# Study guide: an antibody Fv against an immunity protein

The target is a CDI immunity protein domain-containing protein from Morganellaceae; the sequence shown may be one domain of it. Proteins of this family protect bacteria from toxins delivered by neighbouring cells.

Target sequence: MIDSLSWLKKVEQRLINDGAGDLYCLLEVMYKEQKMNFQQFIYDASRGIGCVVSEGLEYVLDQDLDDPSEFDGACFILGDYESSTLSPQKFVELMQVITDSYITEHPENKETIERSMVRLKERYT

The binder is an antibody Fv, a heavy-chain variable domain paired with a light-chain one. Its starting sequence is: VH: QVQLVESGGGVVQPGRSLRLSCAASGFTFSNYEMHWVRQAPGKGLEWVALIETDGDKKYYADSVKGRFTISRDNSKNTVYLQVNTLRAEDTALYYCARFEWRIEGGNAFTFDYWGQGTLVTVSS VL: QSVLTQPPSVSAAPGQMVTISCSGSSSNDLIMIVSWYQHLPGTAPKLLIYDNTKRPSGIPDRFSGSKSGTSVTLGITGLQTGDEADYYCGTVDISTDSIVFGGGTKLTVL

This is the structural model for those sequences.
């Protein structure tokens, strides 16, 4: 692995306890497959854009929908199955938790990521 | 099938303004983020601005921020670029482009369809 | 502003193969998701490759994309005179909230 995943592992139990095991898994596979880094991931989320991490592993946000006004939360899709949905409020809360952990280990990217996190809060709260 | 047709270019003096339009057809326009990209003579492609699907969020290149305004009218399938306080370096062929975040099997972040461009010439 | 670096030109004879590289600043990790565009003289740019390696429908398989580390490469095999064009890589620059293109590569088919 090019980057350590210790920032993600530090928040694993919180994500699982809050019903966000699919978010944890998606981020873990995203790094294993070298698909994108967390800076890009949260930037895309701040624009309402989900991610296709690998075949049969993706999540969708409002701009991925035919009608964004029907958005009711971050929807995680495994294969052809909608596995879980996080309410917009819970998604923002957990993304802040992950962001704080990431910035602690990668302070060089702090300003860009915090800008995206503020935009994400503004989008869904 | 998908068509993007730009218009509104012309020859103008520095400090003047133009309104560029891009008429879209062959797809559900309101589902797509739209961008403007320009190419100055003898130069490469330069991104100019974007507007999200509902028209609420807009982003601009630093070179045009405060001078250019992007807008859209989803009922008319049209995206606009108001180009104000034109400078000689704004001389370019202006393209509108459809932006796609996803294409089957991957994250795209790409311009999958482009118009033919409309030429803006700023001369003193 | 981040920069995507491409060679300014490449050339080869019909039937041969060329590659065009695209590399970004390591500090920005810009090259994670790259698209390639063909710009034939007098026409609109055309998408060739997205997501580093994927071809949209209608693009022949003699166009290919690959990624190695921080560098992305467009490959063109079986060169035809109709391939003579400018080629651009592009990606999102999250540090400036913008889209960035490489400077372009002029392909000449001799």

Every structure and every binding outcome here is computed, not measured. Residues are numbered sequentially along each chain shown, so antibody numbers may differ from standard schemes.

In the starting model, the heavy chain faces a patch of the target with mixed charge: R47 and R123 are basic, D44, E58 and D64 are acidic, and I49 and V52 offer small greasy surfaces. Heavy-chain E33 and E52 pair with R47, and heavy-chain R102 pairs with E58 and D64. The light chain covers the stretch Q34 to Y43 and reaches R115 and R119, which its D97 engages through salt bridges.

Each question below changes one binder residue in the reference, meaning the best design so far. A mutation predicted to improve binding is kept and becomes part of the new reference; otherwise the reference stays as it was. Try to answer before reading on.

## Light-chain I94V

Q: If you tried I94V in the light chain of the starting design, what outcome for binding would you anticipate?

A: An improvement, by prediction, so V94 joins the reference. This residue sits in CDR-L3. I94 packs against target Q39, Q40 and Y43, and its backbone hydrogen-bonds to R115. V94 keeps every one of those contacts. Valine is one carbon smaller and just as greasy, so it plausibly suits the same pocket, but the contact list itself does not explain the gain.

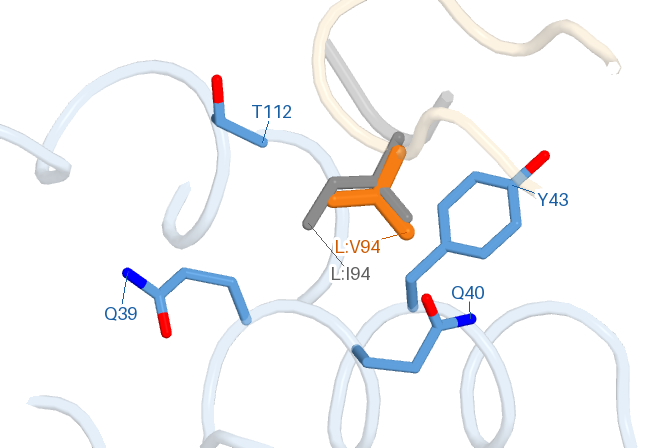
Light-chain I94V, with the old side chain in gray, the new one in orange and target residues Q39, Q40, Y43 and T112 in blue. Only one of the repeated predictions is pictured each time, with dashes for its possible hydrogen bonds; only those that persist from model to model count as bonds in the text.

## Heavy-chain N107L

Q: What verdict would you give heavy-chain N107L for binding the target?

A: Unfavourable; predicted binding goes down, and N107 stays. In CDR-H3, the N107 side chain hydrogen-bonds to the backbone of target V52 and also packs against that residue. Leucine cannot make a side-chain hydrogen bond, and in the model L107 packs against Q40 instead. The whole pose shifts: heavy-chain R102 loses its salt bridge with E58, while W101 gains packing on Y43 and T53 gains a backbone hydrogen bond to Q63. The likely lesson is that a polar side chain is worth more here than a greasy one, though the shift blurs how much is due to position 107 alone.

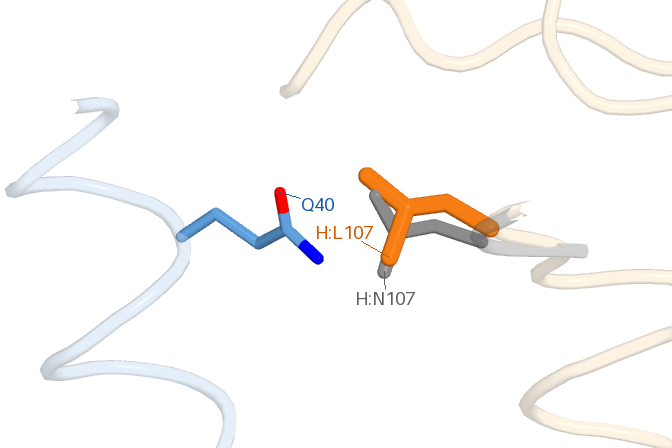
Heavy-chain N107L, with the old binder laid onto the new pose and target residue Q40 drawn.

## Light-chain D51I

Q: With respect to the target, would you kindly let me know whether the light-chain D51I variant is predicted to be an improvement on the reference?

A: No, roughly equal, so D51 is retained. This CDR-L2 aspartate forms a salt bridge with target K35, and I51 has no steady contact with the target at all. Elsewhere, heavy-chain N107 swaps its packing on V52 for hydrogen bonds to D44 and to the backbone of G50, and light-chain D29 loses its backbone hydrogen bond to N37. A lost salt bridge with no predicted penalty suggests that the K35 pairing contributes little, perhaps because charged groups at a surface are already well served by water.

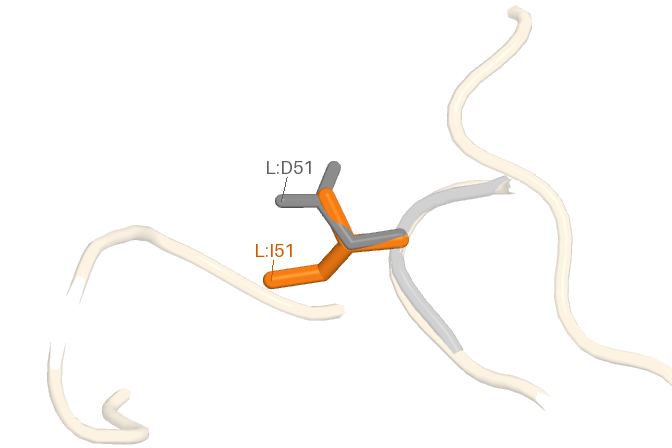
Light-chain D51I, with the old binder laid onto the new pose; no target residue is close enough to be drawn.

## Heavy-chain N31G

Q: Tag the heavy-chain N31G variant with one of: better, worse, tie.

A: Tie, as predicted, and N31 remains. In CDR-H1, the N31 side chain hydrogen-bonds to the backbone of target D66. Glycine has no side chain, and G31 keeps no steady contact with the target. Since nothing measurable in the prediction is lost with it, the hydrogen bond to D66 appears to be a minor one.

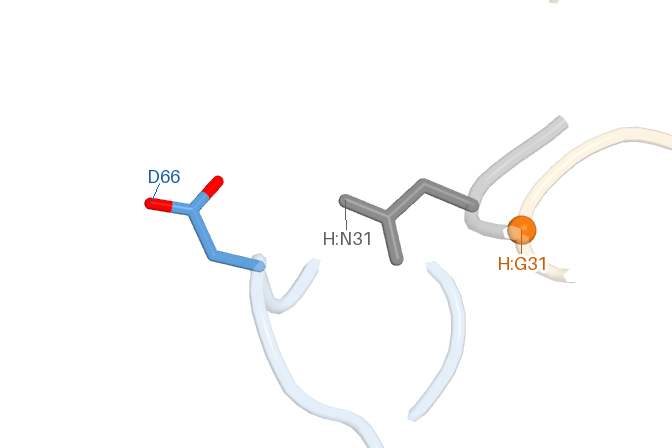
Heavy-chain N31G, with target residue D66 drawn.

## Light-chain I31A

Q: If you tried I31A in the light chain of the reference, what outcome for binding would you anticipate?

A: Essentially no change in predicted binding; I31 stays. In CDR-L1, I31 packs against target Q34 and M36. The much smaller A31 still touches M36 and now N37, but no longer Q34. Heavy-chain W101 gains packing on Q63 and F109 on I49, while light-chain D29 loses its backbone hydrogen bond to N37. Cutting the side chain down costs little by this prediction, so its bulk does not seem critical.

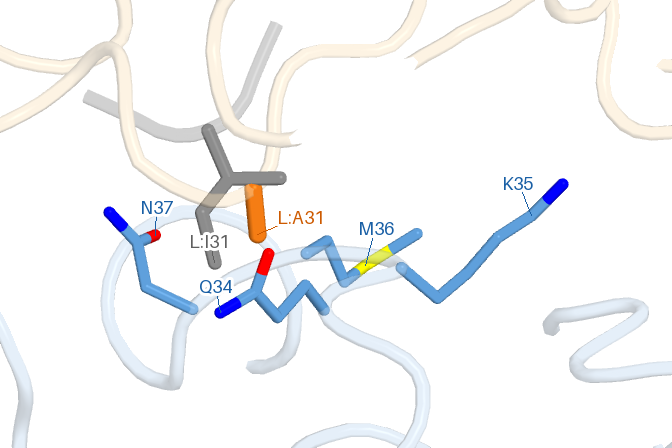
Light-chain I31A, with target residues Q34, K35, M36 and N37 drawn.

## Light-chain I31L

Q: What verdict would you give light-chain I31L, at the same position, for binding the target?

A: Neutral; predicted binding is flat, and I31 is kept again. L31 holds the packing on Q34 and M36 and adds N37. Heavy-chain Y59 also gains a hydrogen bond to R119, and F109 packs on I49. Leucine and isoleucine are equal in size and similarly greasy, so a tie is unsurprising. Together with the alanine result, it suggests a tolerant position.

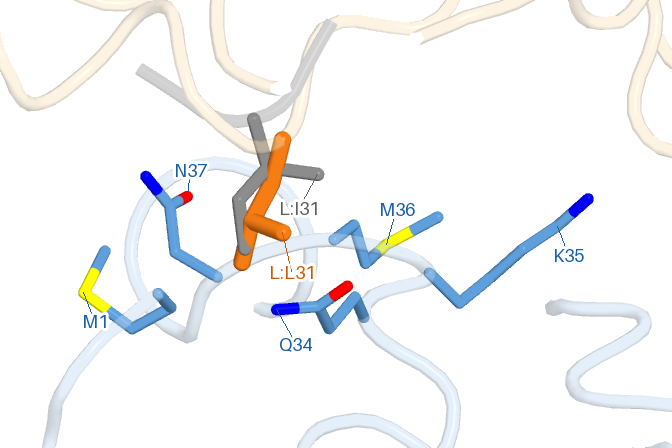
Light-chain I31L, with target residues M1, Q34, K35, M36 and N37 drawn.

## Light-chain L30E

Q: With respect to the target, would you kindly let me know whether the light-chain L30E variant is predicted to be an improvement on the reference?

A: Yes, an improvement, and E30 enters the reference beside V94. The contacts do not show why. This CDR-L1 residue only grazes target N37, both as leucine and as glutamate. Away from the mutation, heavy-chain Y59 gains a hydrogen bond to R119, but R102 and N107 lose packing on V52, and light-chain D29 comes near the like-charged D3. One possibility is that a charged side chain is simply more at ease than a greasy one at a spot with so little contact.

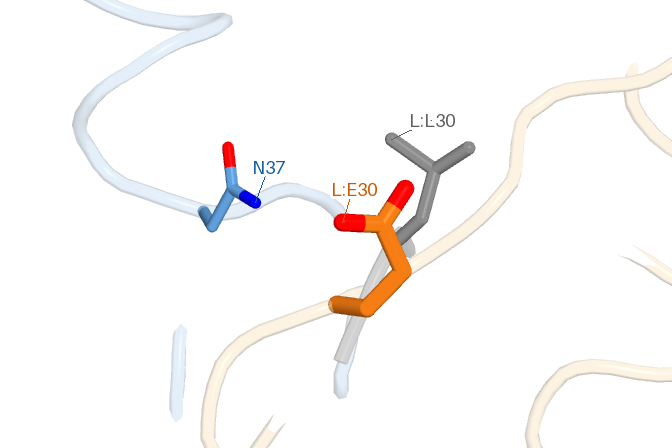
Light-chain L30E, with target residue N37 drawn.

## Heavy-chain F109R

Q: Tag the heavy-chain F109R variant with one of: better, worse, tie.

A: Better, and by a large margin in the prediction, so R109 joins the reference. In CDR-H3, F109 packs against target M36 and D44, which sets an aromatic ring beside an acid. R109 gives up the M36 contact and forms a salt bridge with D44. Around it, heavy-chain L50 and Y59 now pack on R47 and W101 packs on D44, while the Y59 hydrogen bond to R119 disappears. The likeliest reason is charge: a basic side chain answers the acidic D44 in a way that phenylalanine cannot.

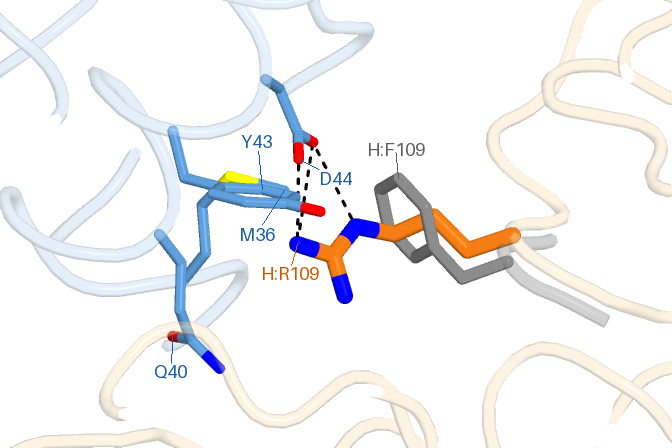
Heavy-chain F109R, with target residues M36, Q40, Y43 and D44 drawn.

## Heavy-chain G106M

Q: If you tried G106M in the heavy chain of the reference, what outcome for binding would you anticipate?

A: Essentially no change is predicted, and G106 stays. Also in CDR-H3, G106 makes only slight contact with target V52, whereas M106 packs properly against it. Two greasy side chains meeting should be agreeable, yet the added contact brings no predicted gain. Extra surface at this spot seems to be worth little.

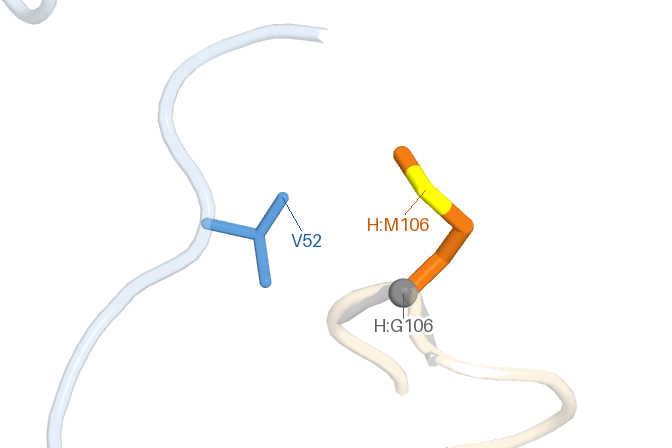
Heavy-chain G106M, with target residue V52 drawn.

## Heavy-chain N31F

Q: What verdict would you give heavy-chain N31F for binding the target?

A: Neutral; binding is flat in the prediction, and N31 is retained. In this reference N31 is only lightly in touch with target D66, and F31 packs on it more fully. An aromatic ring has no charge to offer an aspartate, which may be why more contact does not help. With glycine also tying here, the position looks indifferent to size.

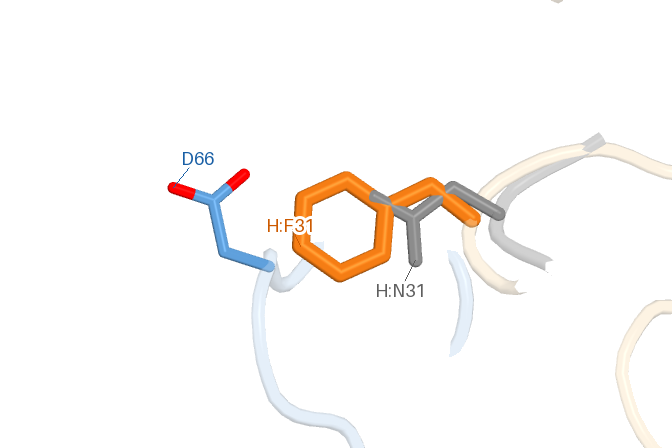
Heavy-chain N31F, with target residue D66 drawn.

## Heavy-chain E52F

Q: With respect to the target, would you kindly let me know whether the heavy-chain E52F variant is predicted to be an improvement on the reference?

A: No, roughly equal, so E52 stays. In CDR-H2, E52 forms salt bridges with target R47 and R123 and packs on R47. F52 loses both salt bridges but packs on R47 and R119. Heavy-chain Y59 gains a hydrogen bond to R119 and W101 packs on Y43, while L50 and Y59 lose packing on R47 and T53 loses its hydrogen bond to Q63. An aromatic ring can lie well against arginine, which may offset the lost charge pairing.

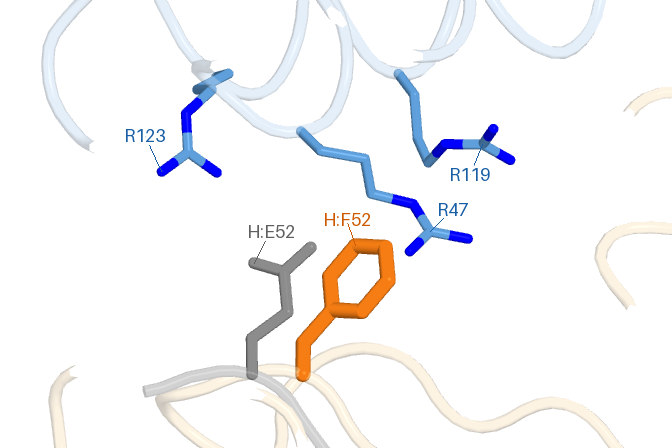
Heavy-chain E52F, with target residues R47, R119 and R123 drawn.

## Light-chain S95V

Q: Tag the light-chain S95V variant with one of: better, worse, tie.

A: Tie, by prediction, and S95 is kept. This CDR-L3 residue meets target R115 through a hydrogen bond from its own backbone, and V95 makes the same one. Because the side chain is not what holds R115, exchanging a small polar group for a small greasy one plausibly matters little. The only other change is that heavy-chain L50 no longer packs on R47.

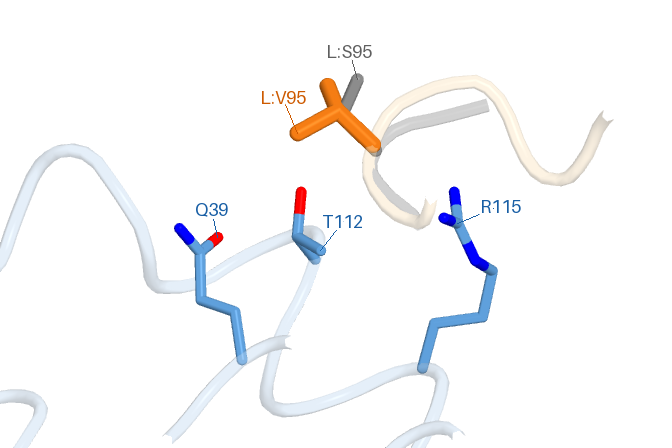
Light-chain S95V, with target residues Q39, T112 and R115 drawn.

## Light-chain E30Y

Q: If you tried E30Y in the light chain of the reference, what outcome for binding would you anticipate?

A: Essentially no change in predicted binding; E30 remains. Tyrosine, like glutamate, scarcely meets target N37, although light-chain D29 gains a hydrogen bond to Y102. A large aromatic side chain matching glutamate suggests that a negative charge is not specifically required at position 30.

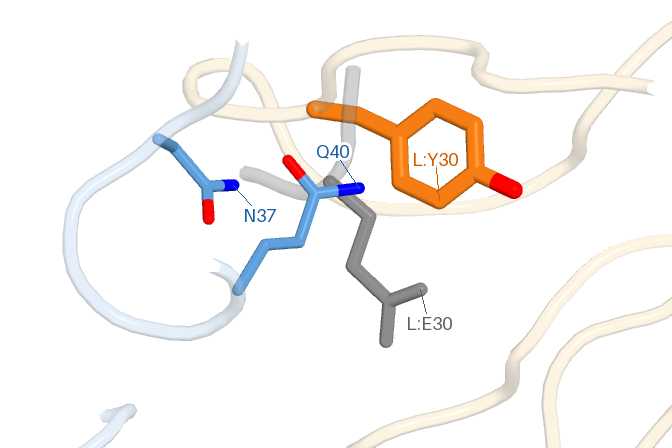
Light-chain E30Y, with target residues N37 and Q40 drawn.

## Light-chain D29H

Q: What verdict would you give light-chain D29H for binding the target?

A: Neutral; predicted binding is flat, and D29 stays. In CDR-L1, the backbone of D29 hydrogen-bonds to target N37, and H29 preserves that bond. The aspartate also lies near the like-charged E108, and histidine removes that clash of charges. The absence of any predicted gain suggests the repulsion is weak.

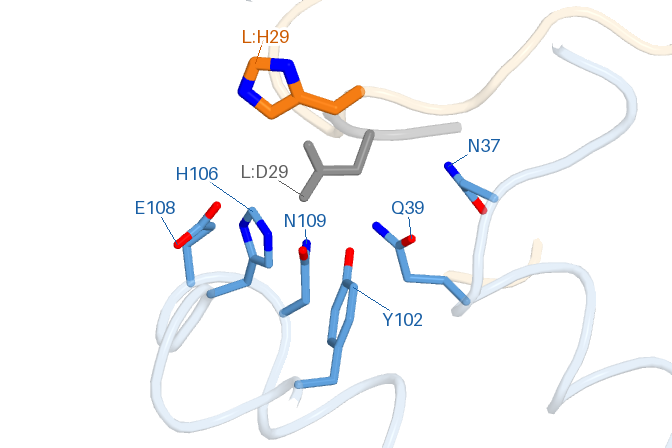
Light-chain D29H, with target residues N37, Q39, Y102, H106, E108 and N109 drawn.

## The finished design

The overall best is the reference carrying light-chain I94V + light-chain L30E + heavy-chain F109R. It is predicted to bind far better than the starting design.

Final sequence: VH: QVQLVESGGGVVQPGRSLRLSCAASGFTFSNYEMHWVRQAPGKGLEWVALIETDGDKKYYADSVKGRFTISRDNSKNTVYLQVNTLRAEDTALYYCARFEWRIEGGNARTFDYWGQGTLVTVSS VL: QSVLTQPPSVSAAPGQMVTISCSGSSSNDEIMIVSWYQHLPGTAPKLLIYDNTKRPSGIPDRFSGSKSGTSVTLGITGLQTGDEADYYCGTVDVSTDSIVFGGGTKLTVL

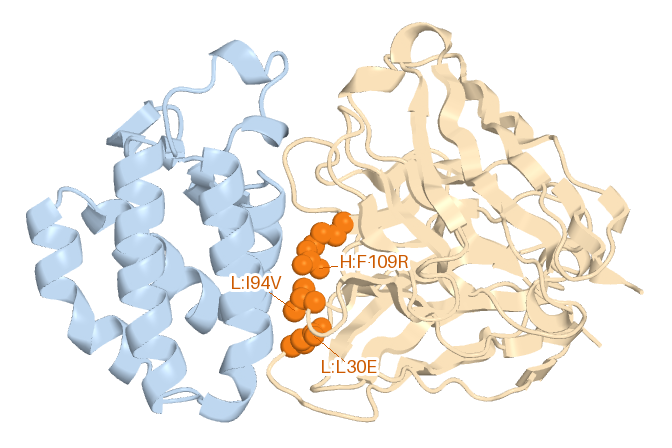
The whole final complex, with the target in pale blue, the binder in pale orange and the side chains that differ from the start shown as orange spheres.

## What this target wants from a binder

The predictions most strongly favor a basic side chain at heavy-chain 109, facing D44; arginine far outdoes phenylalanine there. They also favor keeping a polar side chain at heavy-chain 107, where asparagine reaches the backbone of V52, and avoiding leucine. At light-chain 94 they favor a compact greasy residue against Q39, Q40 and Y43, with valine ahead of isoleucine for reasons the contacts leave open. At light-chain 30, glutamate beats leucine but only ties with tyrosine, so the sounder advice is to avoid leucine than to insist on an acid.

Other contacts look less decisive than they appear. Losing the light-chain D51 pairing with K35, or the heavy-chain E52 pairings with R47 and R123, leaves predicted binding about level, the latter when phenylalanine takes over. Heavy-chain 31 and 106 and light-chain 29, 31 and 95 also tolerate the changes tried. Heavy-chain E33 and R102 and light-chain D97 keep charge pairings with R47, with E58 and D64, and with R115 and R119 in the final model. They match the target's charges sensibly, but none was mutated, so their importance remains untested.

The broader habit to take away is to match charge and polarity first, and not to count on added contact alone to improve binding.